Engineer: The target is a blue (type 1) copper domain-containing protein from Chloroflexota, possibly just one domain of it: MQEVSTDISRFTFEILDVPIGTTVTWTNRDGAPHTTTSGKPPNHTTGVWASGTLNLGDTFSITLDTAGEYSYFCEIHPGMTAKITVSGGG

The starting design is a nanobody, numbered sequentially along its chain: QVQLVESGGGLVQSGDSLRLSCTASGRTSGIQLMGWYRQAPGKRRELVADIYGNGNIEYADSVKGRFTISRDNTKDTVYLQMNSLKPEDTAVYYCNAIDEYTIEEYWGKGTQVTVSS

This is the structural model for those sequences.
């Protein structure tokens, strides 16, 4: 089991590259609320994950079992965007 | 576009106090985060204190208990009260702001603080 922690800080997400089966945990380090939501802004959500509102110190986790590229964004601040690449087999 | 102007820097003795101010002007309605960073010669710029529009505050460990960040009645001006100054606090202090809608980050030109022993 692979686990990766990533911080949300200064209105910025990290771009991640992880193997299949990785559990990714976001922690909000900003005093402002954020979400981590799979999809593209402003409203193209994919349904792979959606944290709902994360206040300062809140966390959200998901395990990504399928290879691919997953764009994600903050629904509150659509300018906050990033990507997770999930690699496996090949 | 947002402009940030710092003031209040100067030369002081160890143990003294200074108060910095930073006023934002321009398209400021989306400014959610304002704060102070500092950079000493040969060092990386480091966070000193942040204050969010909702009132949440963050301090660097090295200044907790000595420095206080505040906003006045308007959210366009932020202050840094620096007490019990040490030579290690010598740096250029920069005002910083982030617009929550555009995710644009703004920096002031800086104000020098020099603390002699």

How does it sit?

Analyst: The structures and binding effects discussed here are all computed, not measured. The nanobody sits against the target's loops. The target's Arg10 forms salt bridges with the binder's Asp50 and Glu105 and hydrogen bonds with its Tyr37 and Asn96. Beside it, the target's Phe11 is surrounded by Gln32 and Leu33 of CDR1 and Ile98, Glu100 and Ile103 of CDR3. From CDR2, Tyr52, Asn54 and Asn56 hydrogen-bond to the backbone of the target's Gly31.

Engineer: What does Asn56→Tyr do in CDR2?

Analyst: Predicted binding is about the same. Tyrosine stays against the target's Gly31 but gives up asparagine's hydrogen bond to that backbone. The ring's broader surface may offset the loss. The starting design remains the current lead.

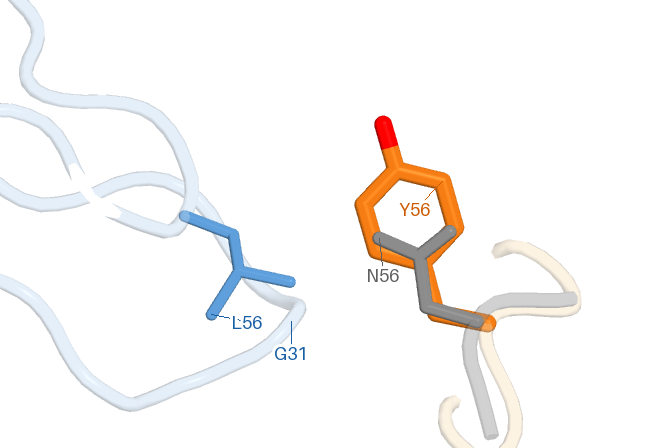
Asn56→Tyr near the target's Gly31 and Leu56, with the old side chain gray, the new one orange and target residues blue. Only one of the repeated predictions is pictured each time, with dashes for its possible hydrogen bonds; only those that persist from model to model count as bonds in the text.

Engineer: And Asn56→Leu/Ile103→Tyr?

Analyst: That design is a much poorer predicted binder, with no reliable placement on the target. Leucine cannot make Asn56's hydrogen bond, and tyrosine may be too bulky where Ile103 lay against the target's Phe11, Gly79 and Met80. Either could be responsible.

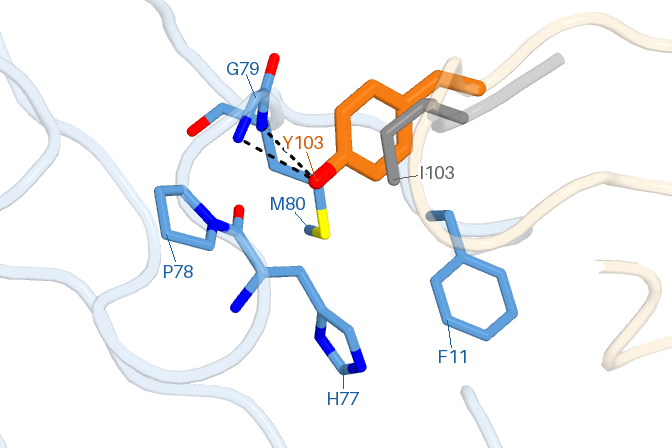
Ile103→Tyr with the target's Phe11, His77, Gly79 and Met80.

Engineer: How about Asn56→Ser/Ile98→Gly?

Analyst: It too is a far poorer predicted binder, and its position is uncertain. Ile98 rested against the target's Arg10 and Phe11, and glycine removes that side chain entirely, probably leaving a hollow. Serine may also be too short to reach the target's Gly31, so the cause is unresolved.

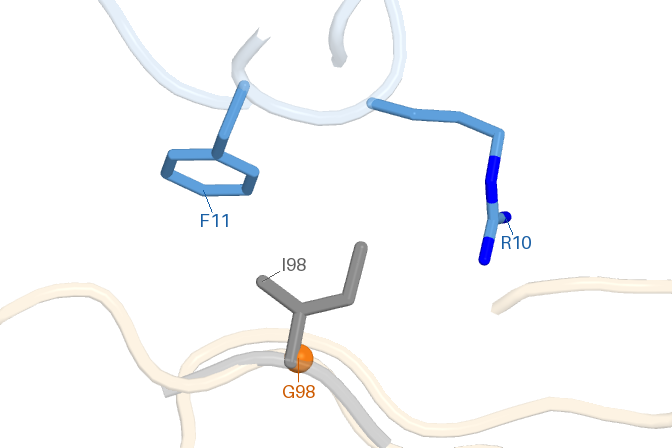
Ile98→Gly, laid onto the earlier design's pose, with the target's Arg10 and Phe11.

Engineer: What comes of Gln32→Tyr in CDR1?

Analyst: The design is neither a better nor a poorer predicted binder. Tyrosine keeps glutamine's contact with the target's Phe11 and also reaches its Ala32, while the binder's Tyr52 loses a hydrogen bond to the target's Asp30. Gain and loss may cancel, and the current lead stays.

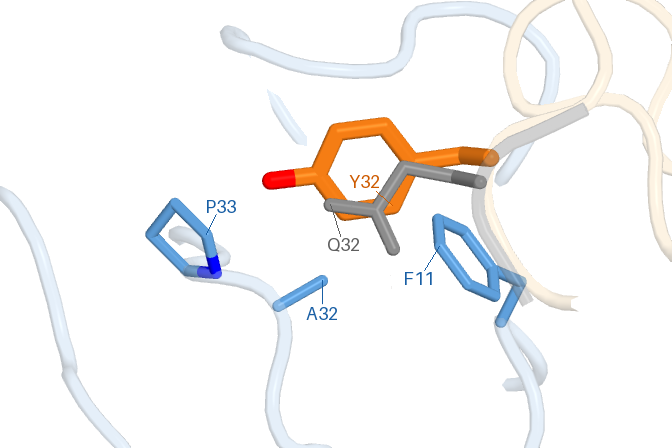
Gln32→Tyr beside the target's Phe11, Ala32 and Pro33.

Engineer: What about Ile98→Thr by itself?

Analyst: That gives a much poorer predicted binder, with no dependable binding geometry. Threonine is branched like isoleucine, but smaller and polar. The likely lesson is that the space between the target's Phe11 ring and Arg10 side chain needs enough hydrocarbon to fill it.

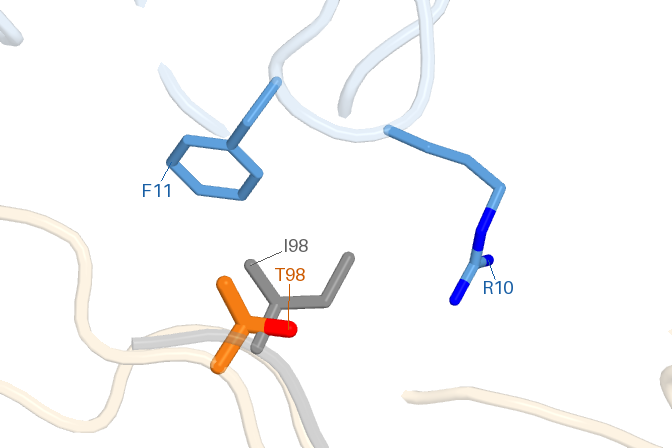
Ile98→Thr next to the target's Arg10 and Phe11.

Engineer: How does Asn54→Leu/Asn56→Asp fare?

Analyst: The result is a far poorer predicted binder that settles into no convincing position. Both asparagines hydrogen-bonded to the backbone of the target's Gly31. An amide can donate to a backbone carbonyl, which neither leucine nor a charged aspartate can do. That may explain the loss, though their shares are unknown.

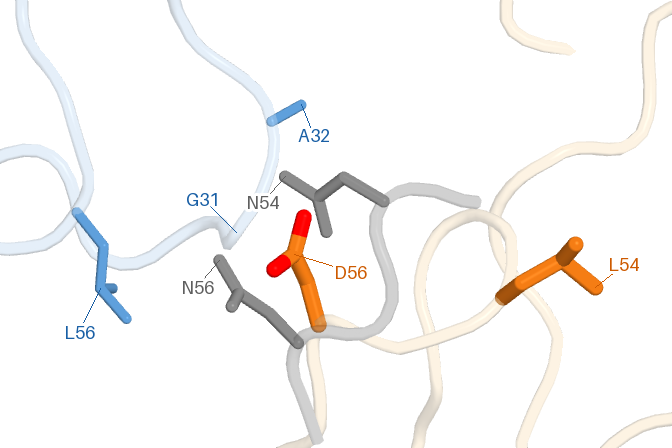
Asn54→Leu/Asn56→Asp with the target's Gly31, Ala32 and Leu56.

Engineer: And Gln32→Asp/Ile103→Val?

Analyst: This is a better predicted binder, and it becomes the current lead, carrying both replacements forward. Asp32 still touches the target's Phe11, and Val103 meets its Phe11, Gly79 and Met80 as isoleucine did. Shorter side chains might fit more comfortably, but the unchanged partners don't explain the gain or show which replacement supplies it.

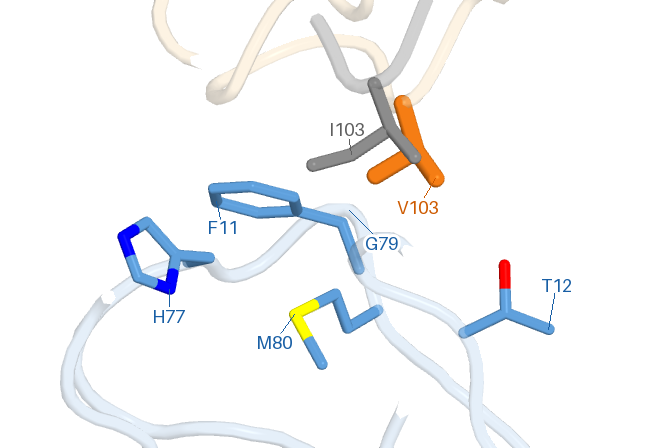
Ile103→Val among the target's Phe11, His77, Gly79 and Met80.

Engineer: From there, what does Leu33→Thr/Val103→Ala do?

Analyst: It makes a much poorer predicted binder, whose placement can't be trusted. Leu33 and Val103 both lay against the target's Phe11, and both are now smaller, with threonine adding polarity. Together they plausibly leave that aromatic ring poorly covered.

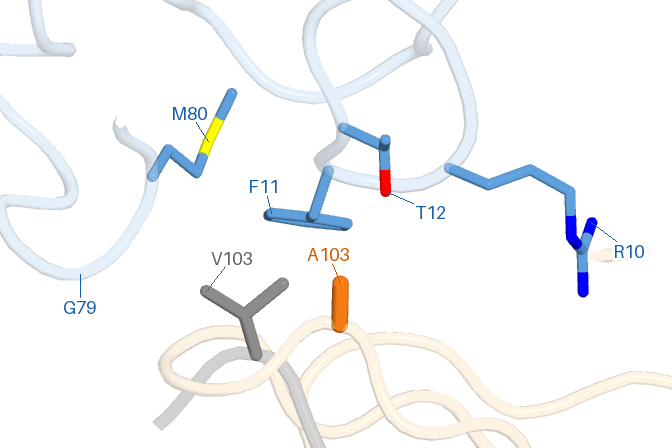
Val103→Ala with the target's Phe11, Gly79 and Met80.

Engineer: What happens with Tyr52→Gln?

Analyst: The design is a far poorer predicted binder and finds no well-defined position. In the current lead, Tyr52 lies across the target's Phe11, Asp30, Gly31 and Ala32, hydrogen-bonding to Asp30 and the Gly31 backbone. Glutamine can form hydrogen bonds, but presumably cannot replace a rigid, flat ring that also presents a hydroxyl.

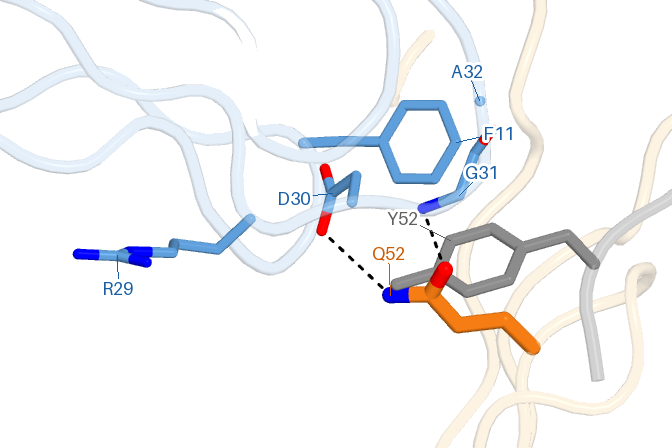
Tyr52→Gln near the target's Phe11, Asp30, Gly31 and Ala32.

Engineer: And Asn56→Gln/Glu100→Asp?

Analyst: Though the chemistry is conserved, this is a much poorer predicted binder. Gln56 touches the target's Gly31 but loses the backbone hydrogen bond. Asp100 stays against the target's Phe11 and His77 but lacks the hydrogen bond Glu100 makes to His77 in the current lead. One side chain lengthens and the other shortens, so reach may matter at either site.

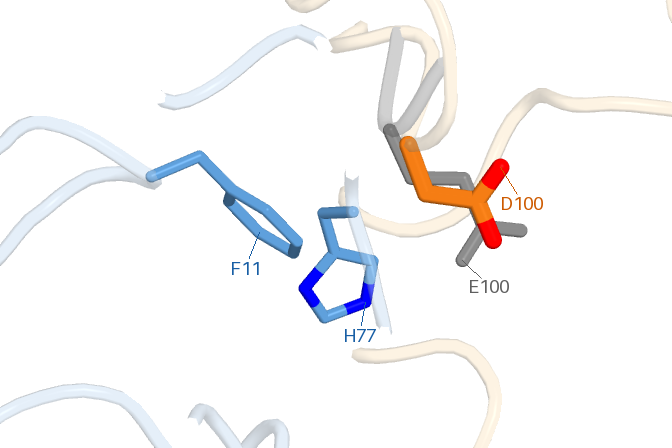
Glu100→Asp beside the target's Phe11 and His77.

Engineer: How does Asn56→Met/Val103→Gly compare?

Analyst: It is a poorer predicted binder than the current lead. Methionine keeps contact with the target's Gly31, without the hydrogen bond. Gly103 only grazes the target's Phe11 and leaves Gly79 and Met80, which valine covered. Both losses could contribute.

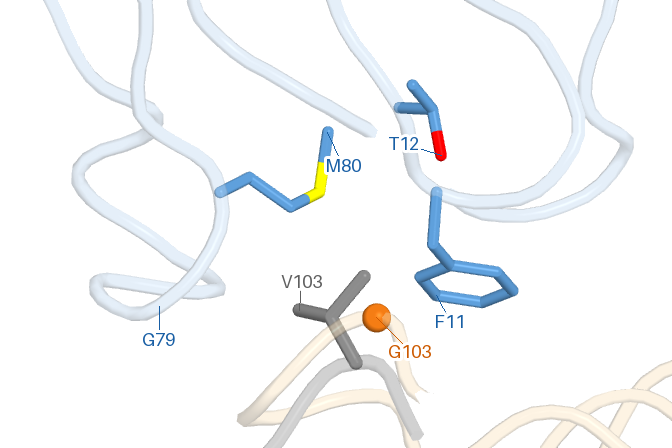
Val103→Gly with the target's Phe11, Gly79 and Met80.

Engineer: What about Leu33→Arg?

Analyst: A poorer predicted binder results. Where leucine rested against the target's Phe11, arginine brings a positive charge close to the target's Arg10. The binder's Asn96 loses its hydrogen bond to Arg10, and its Glu100 and Val103 come away from Phe11. Repulsion probably unsettles the whole neighborhood.

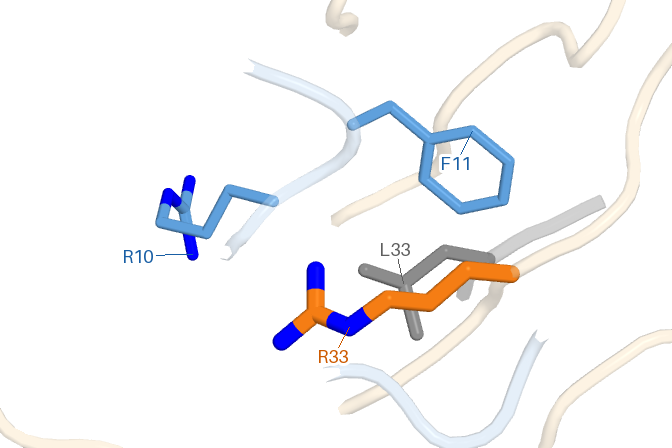
Leu33→Arg near the target's Arg10 and Phe11.

Engineer: And Leu33→Ile/Glu105→Asp?

Analyst: The design is a far poorer predicted binder. Ile33 still touches the target's Phe11, and Asp105 still forms a salt bridge with its Arg10, so the contacts don't account for the drop. Different branching or a shorter acid might strain the fit, but neither replacement is seen alone.

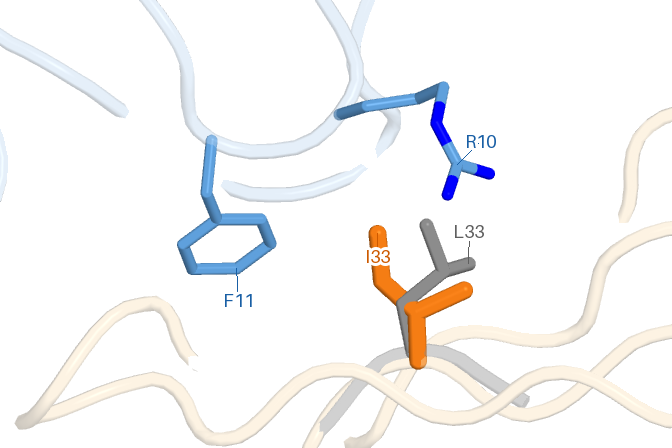
Leu33→Ile with the target's Arg10 and Phe11.

Engineer: What does Asp32→Tyr give?

Analyst: A poorer predicted binder. Tyrosine keeps the contact with the target's Phe11 and adds its Ala32, so the contacts offer no clear cause. Since tyrosine earlier matched glutamine, aspartate's small size or charge may suit this position better than either, though that comparison had isoleucine at binder position 103.

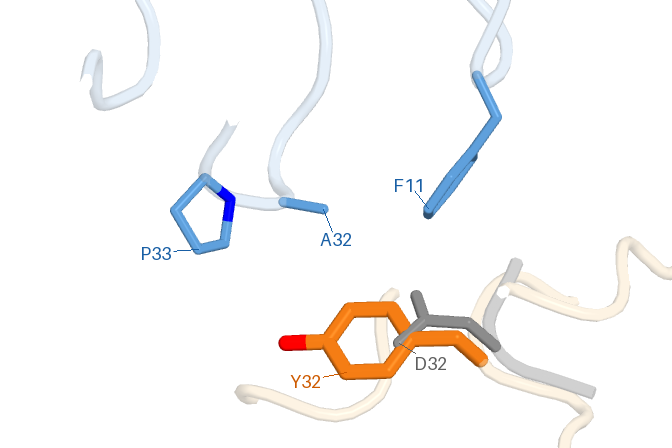
Asp32→Tyr next to the target's Phe11, Ala32 and Pro33.

Engineer: How about Tyr52→Phe/Asn56→Asp?

Analyst: That pair yields a much poorer predicted binder with no credible placement. Phenylalanine lacks the hydroxyl Tyr52 offered to the target's Asp30 and Gly31. Aspartate replaces Asn56's amide with a negative charge near the same acidic loop. Either change could weaken CDR2's hold.

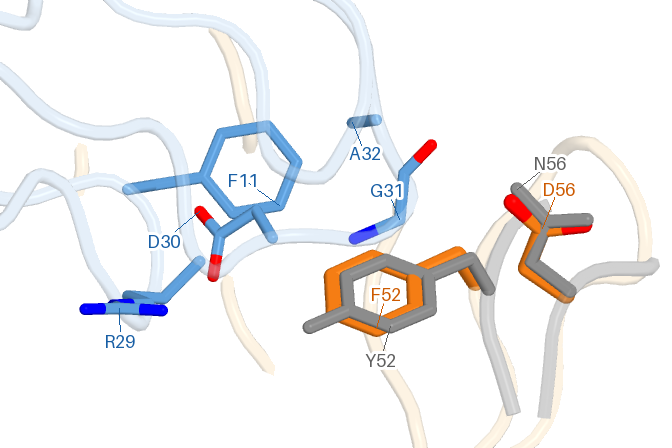
Tyr52→Phe/Asn56→Asp with the target's Asp30, Gly31 and Ala32.

Engineer: And Ile98→Val?

Analyst: It is a poorer predicted binder. Valine keeps isoleucine's contact with the target's Phe11 but no longer reaches Arg10. The penalty is milder than threonine's was, which suggests that this position needs both nonpolar character and isoleucine's full length.

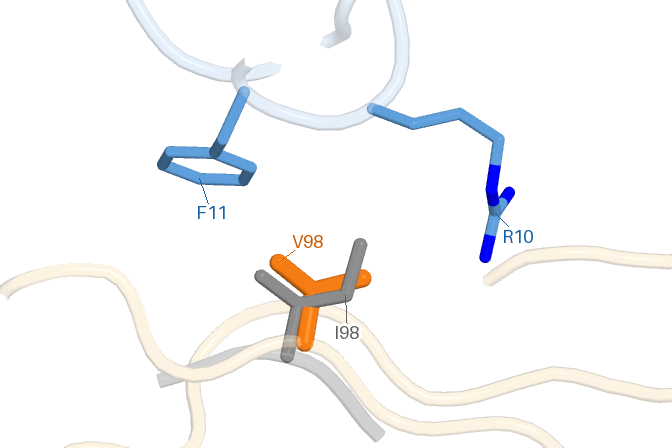
Ile98→Val beside the target's Arg10 and Phe11.

Engineer: What does Glu58→Leu do in CDR2?

Analyst: The design is a better predicted binder and takes over as the current lead, keeping Leu58. Glutamate only brushed the target's Arg29, while leucine lightly touches its Arg29, Gly31 and Leu56. Elsewhere, the binder's Leu33 gains contact with the target's Arg10, and Val103 leaves Phe11. A nonpolar edge or a small shift in seating may help, but such faint contacts make the reason tentative.

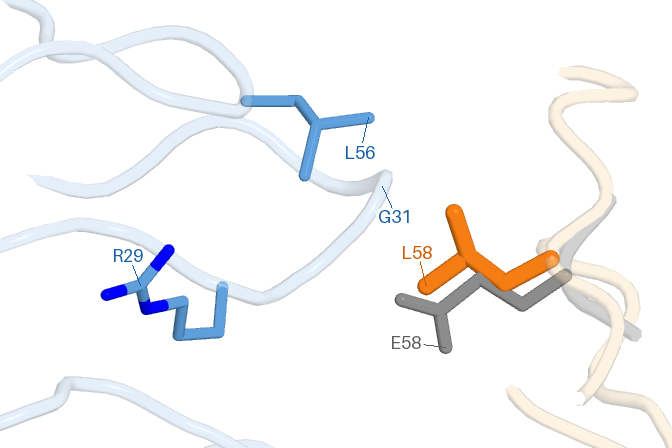
Glu58→Leu near the target's Arg29, Gly31 and Leu56.

Engineer: What follows from Tyr52→Phe/Asn54→Gly?

Analyst: This one is a poorer predicted binder. Phe52 covers the same target residues as tyrosine but loses the hydrogen bonds to Asp30 and Gly31. Gly54 gives up asparagine's bond to Gly31 and makes no lasting contact. The binder's Glu100 regains its hydrogen bond to the target's His77, apparently too little to compensate.

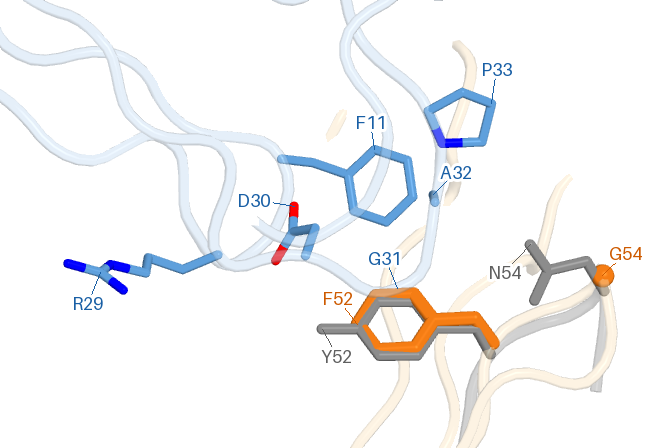
Tyr52→Phe/Asn54→Gly with the target's Phe11, Asp30, Gly31 and Ala32.

Engineer: And Asn56→Tyr on the current lead?

Analyst: Here it makes a poorer predicted binder. Tyrosine touches the target's Gly31 and Leu56 but again forfeits the backbone hydrogen bond. The same replacement was neutral in the starting design. Perhaps the ring adds less now that the binder's Leu58 approaches those residues, so a replacement's value can depend on its neighbors.

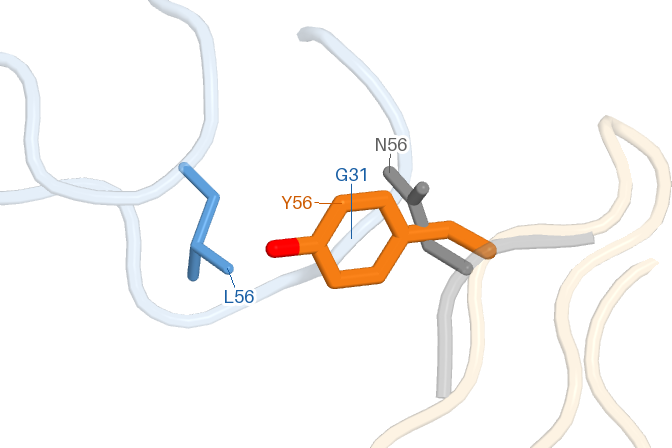
Asn56→Tyr against the target's Gly31 and Leu56.

Engineer: Which design comes out best overall?

Analyst: The one carrying Gln32→Asp/Glu58→Leu/Ile103→Val. It is a far better predicted binder than the start, with moderate confidence in its modelled interface. Its sequence is: QVQLVESGGGLVQSGDSLRLSCTASGRTSGIDLMGWYRQAPGKRRELVADIYGNGNILYADSVKGRFTISRDNTKDTVYLQMNSLKPEDTAVYYCNAIDEYTVEEYWGKGTQVTVSS

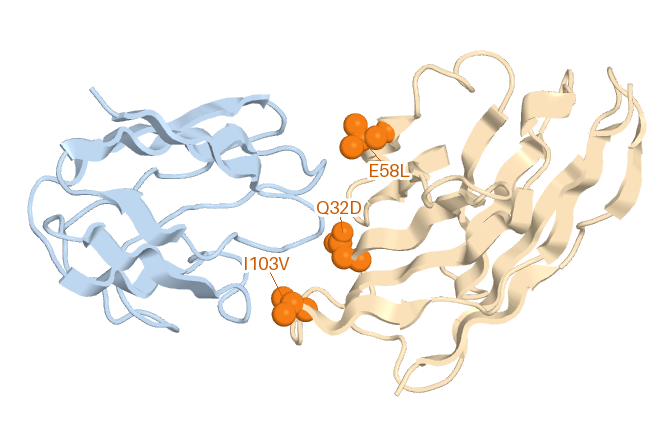
The final complex, with the target pale blue, the binder pale orange and side chains that differ from the start as orange spheres.

Engineer: So what does this target want from a binder?

Analyst: The predictions favor a close fit around the target's Arg10 and Phe11. Arg10 is held by the binder's acidic Asp50 and Glu105 and polar Tyr37 and Asn96, although none of these is varied alone. Nonpolar Leu33 and Ile98 bridge both target residues, with Asp32 and Glu100 flanking Phe11 and Val103 covering the target's Gly79 and Met80.

At the target's Asp30 and Gly31, the predictions favor Tyr52's ring and hydroxyl, supported by the short amides of Asn54 and Asn56, with leucine at the binder's peripheral position 58. They argue against positive charge near Arg10, a smaller or polar residue at binder position 98, and stripping hydrogen-bond donors from CDR2. Even conservative replacements deserve caution, since paired changes in length or branching can sharply lower predicted binding.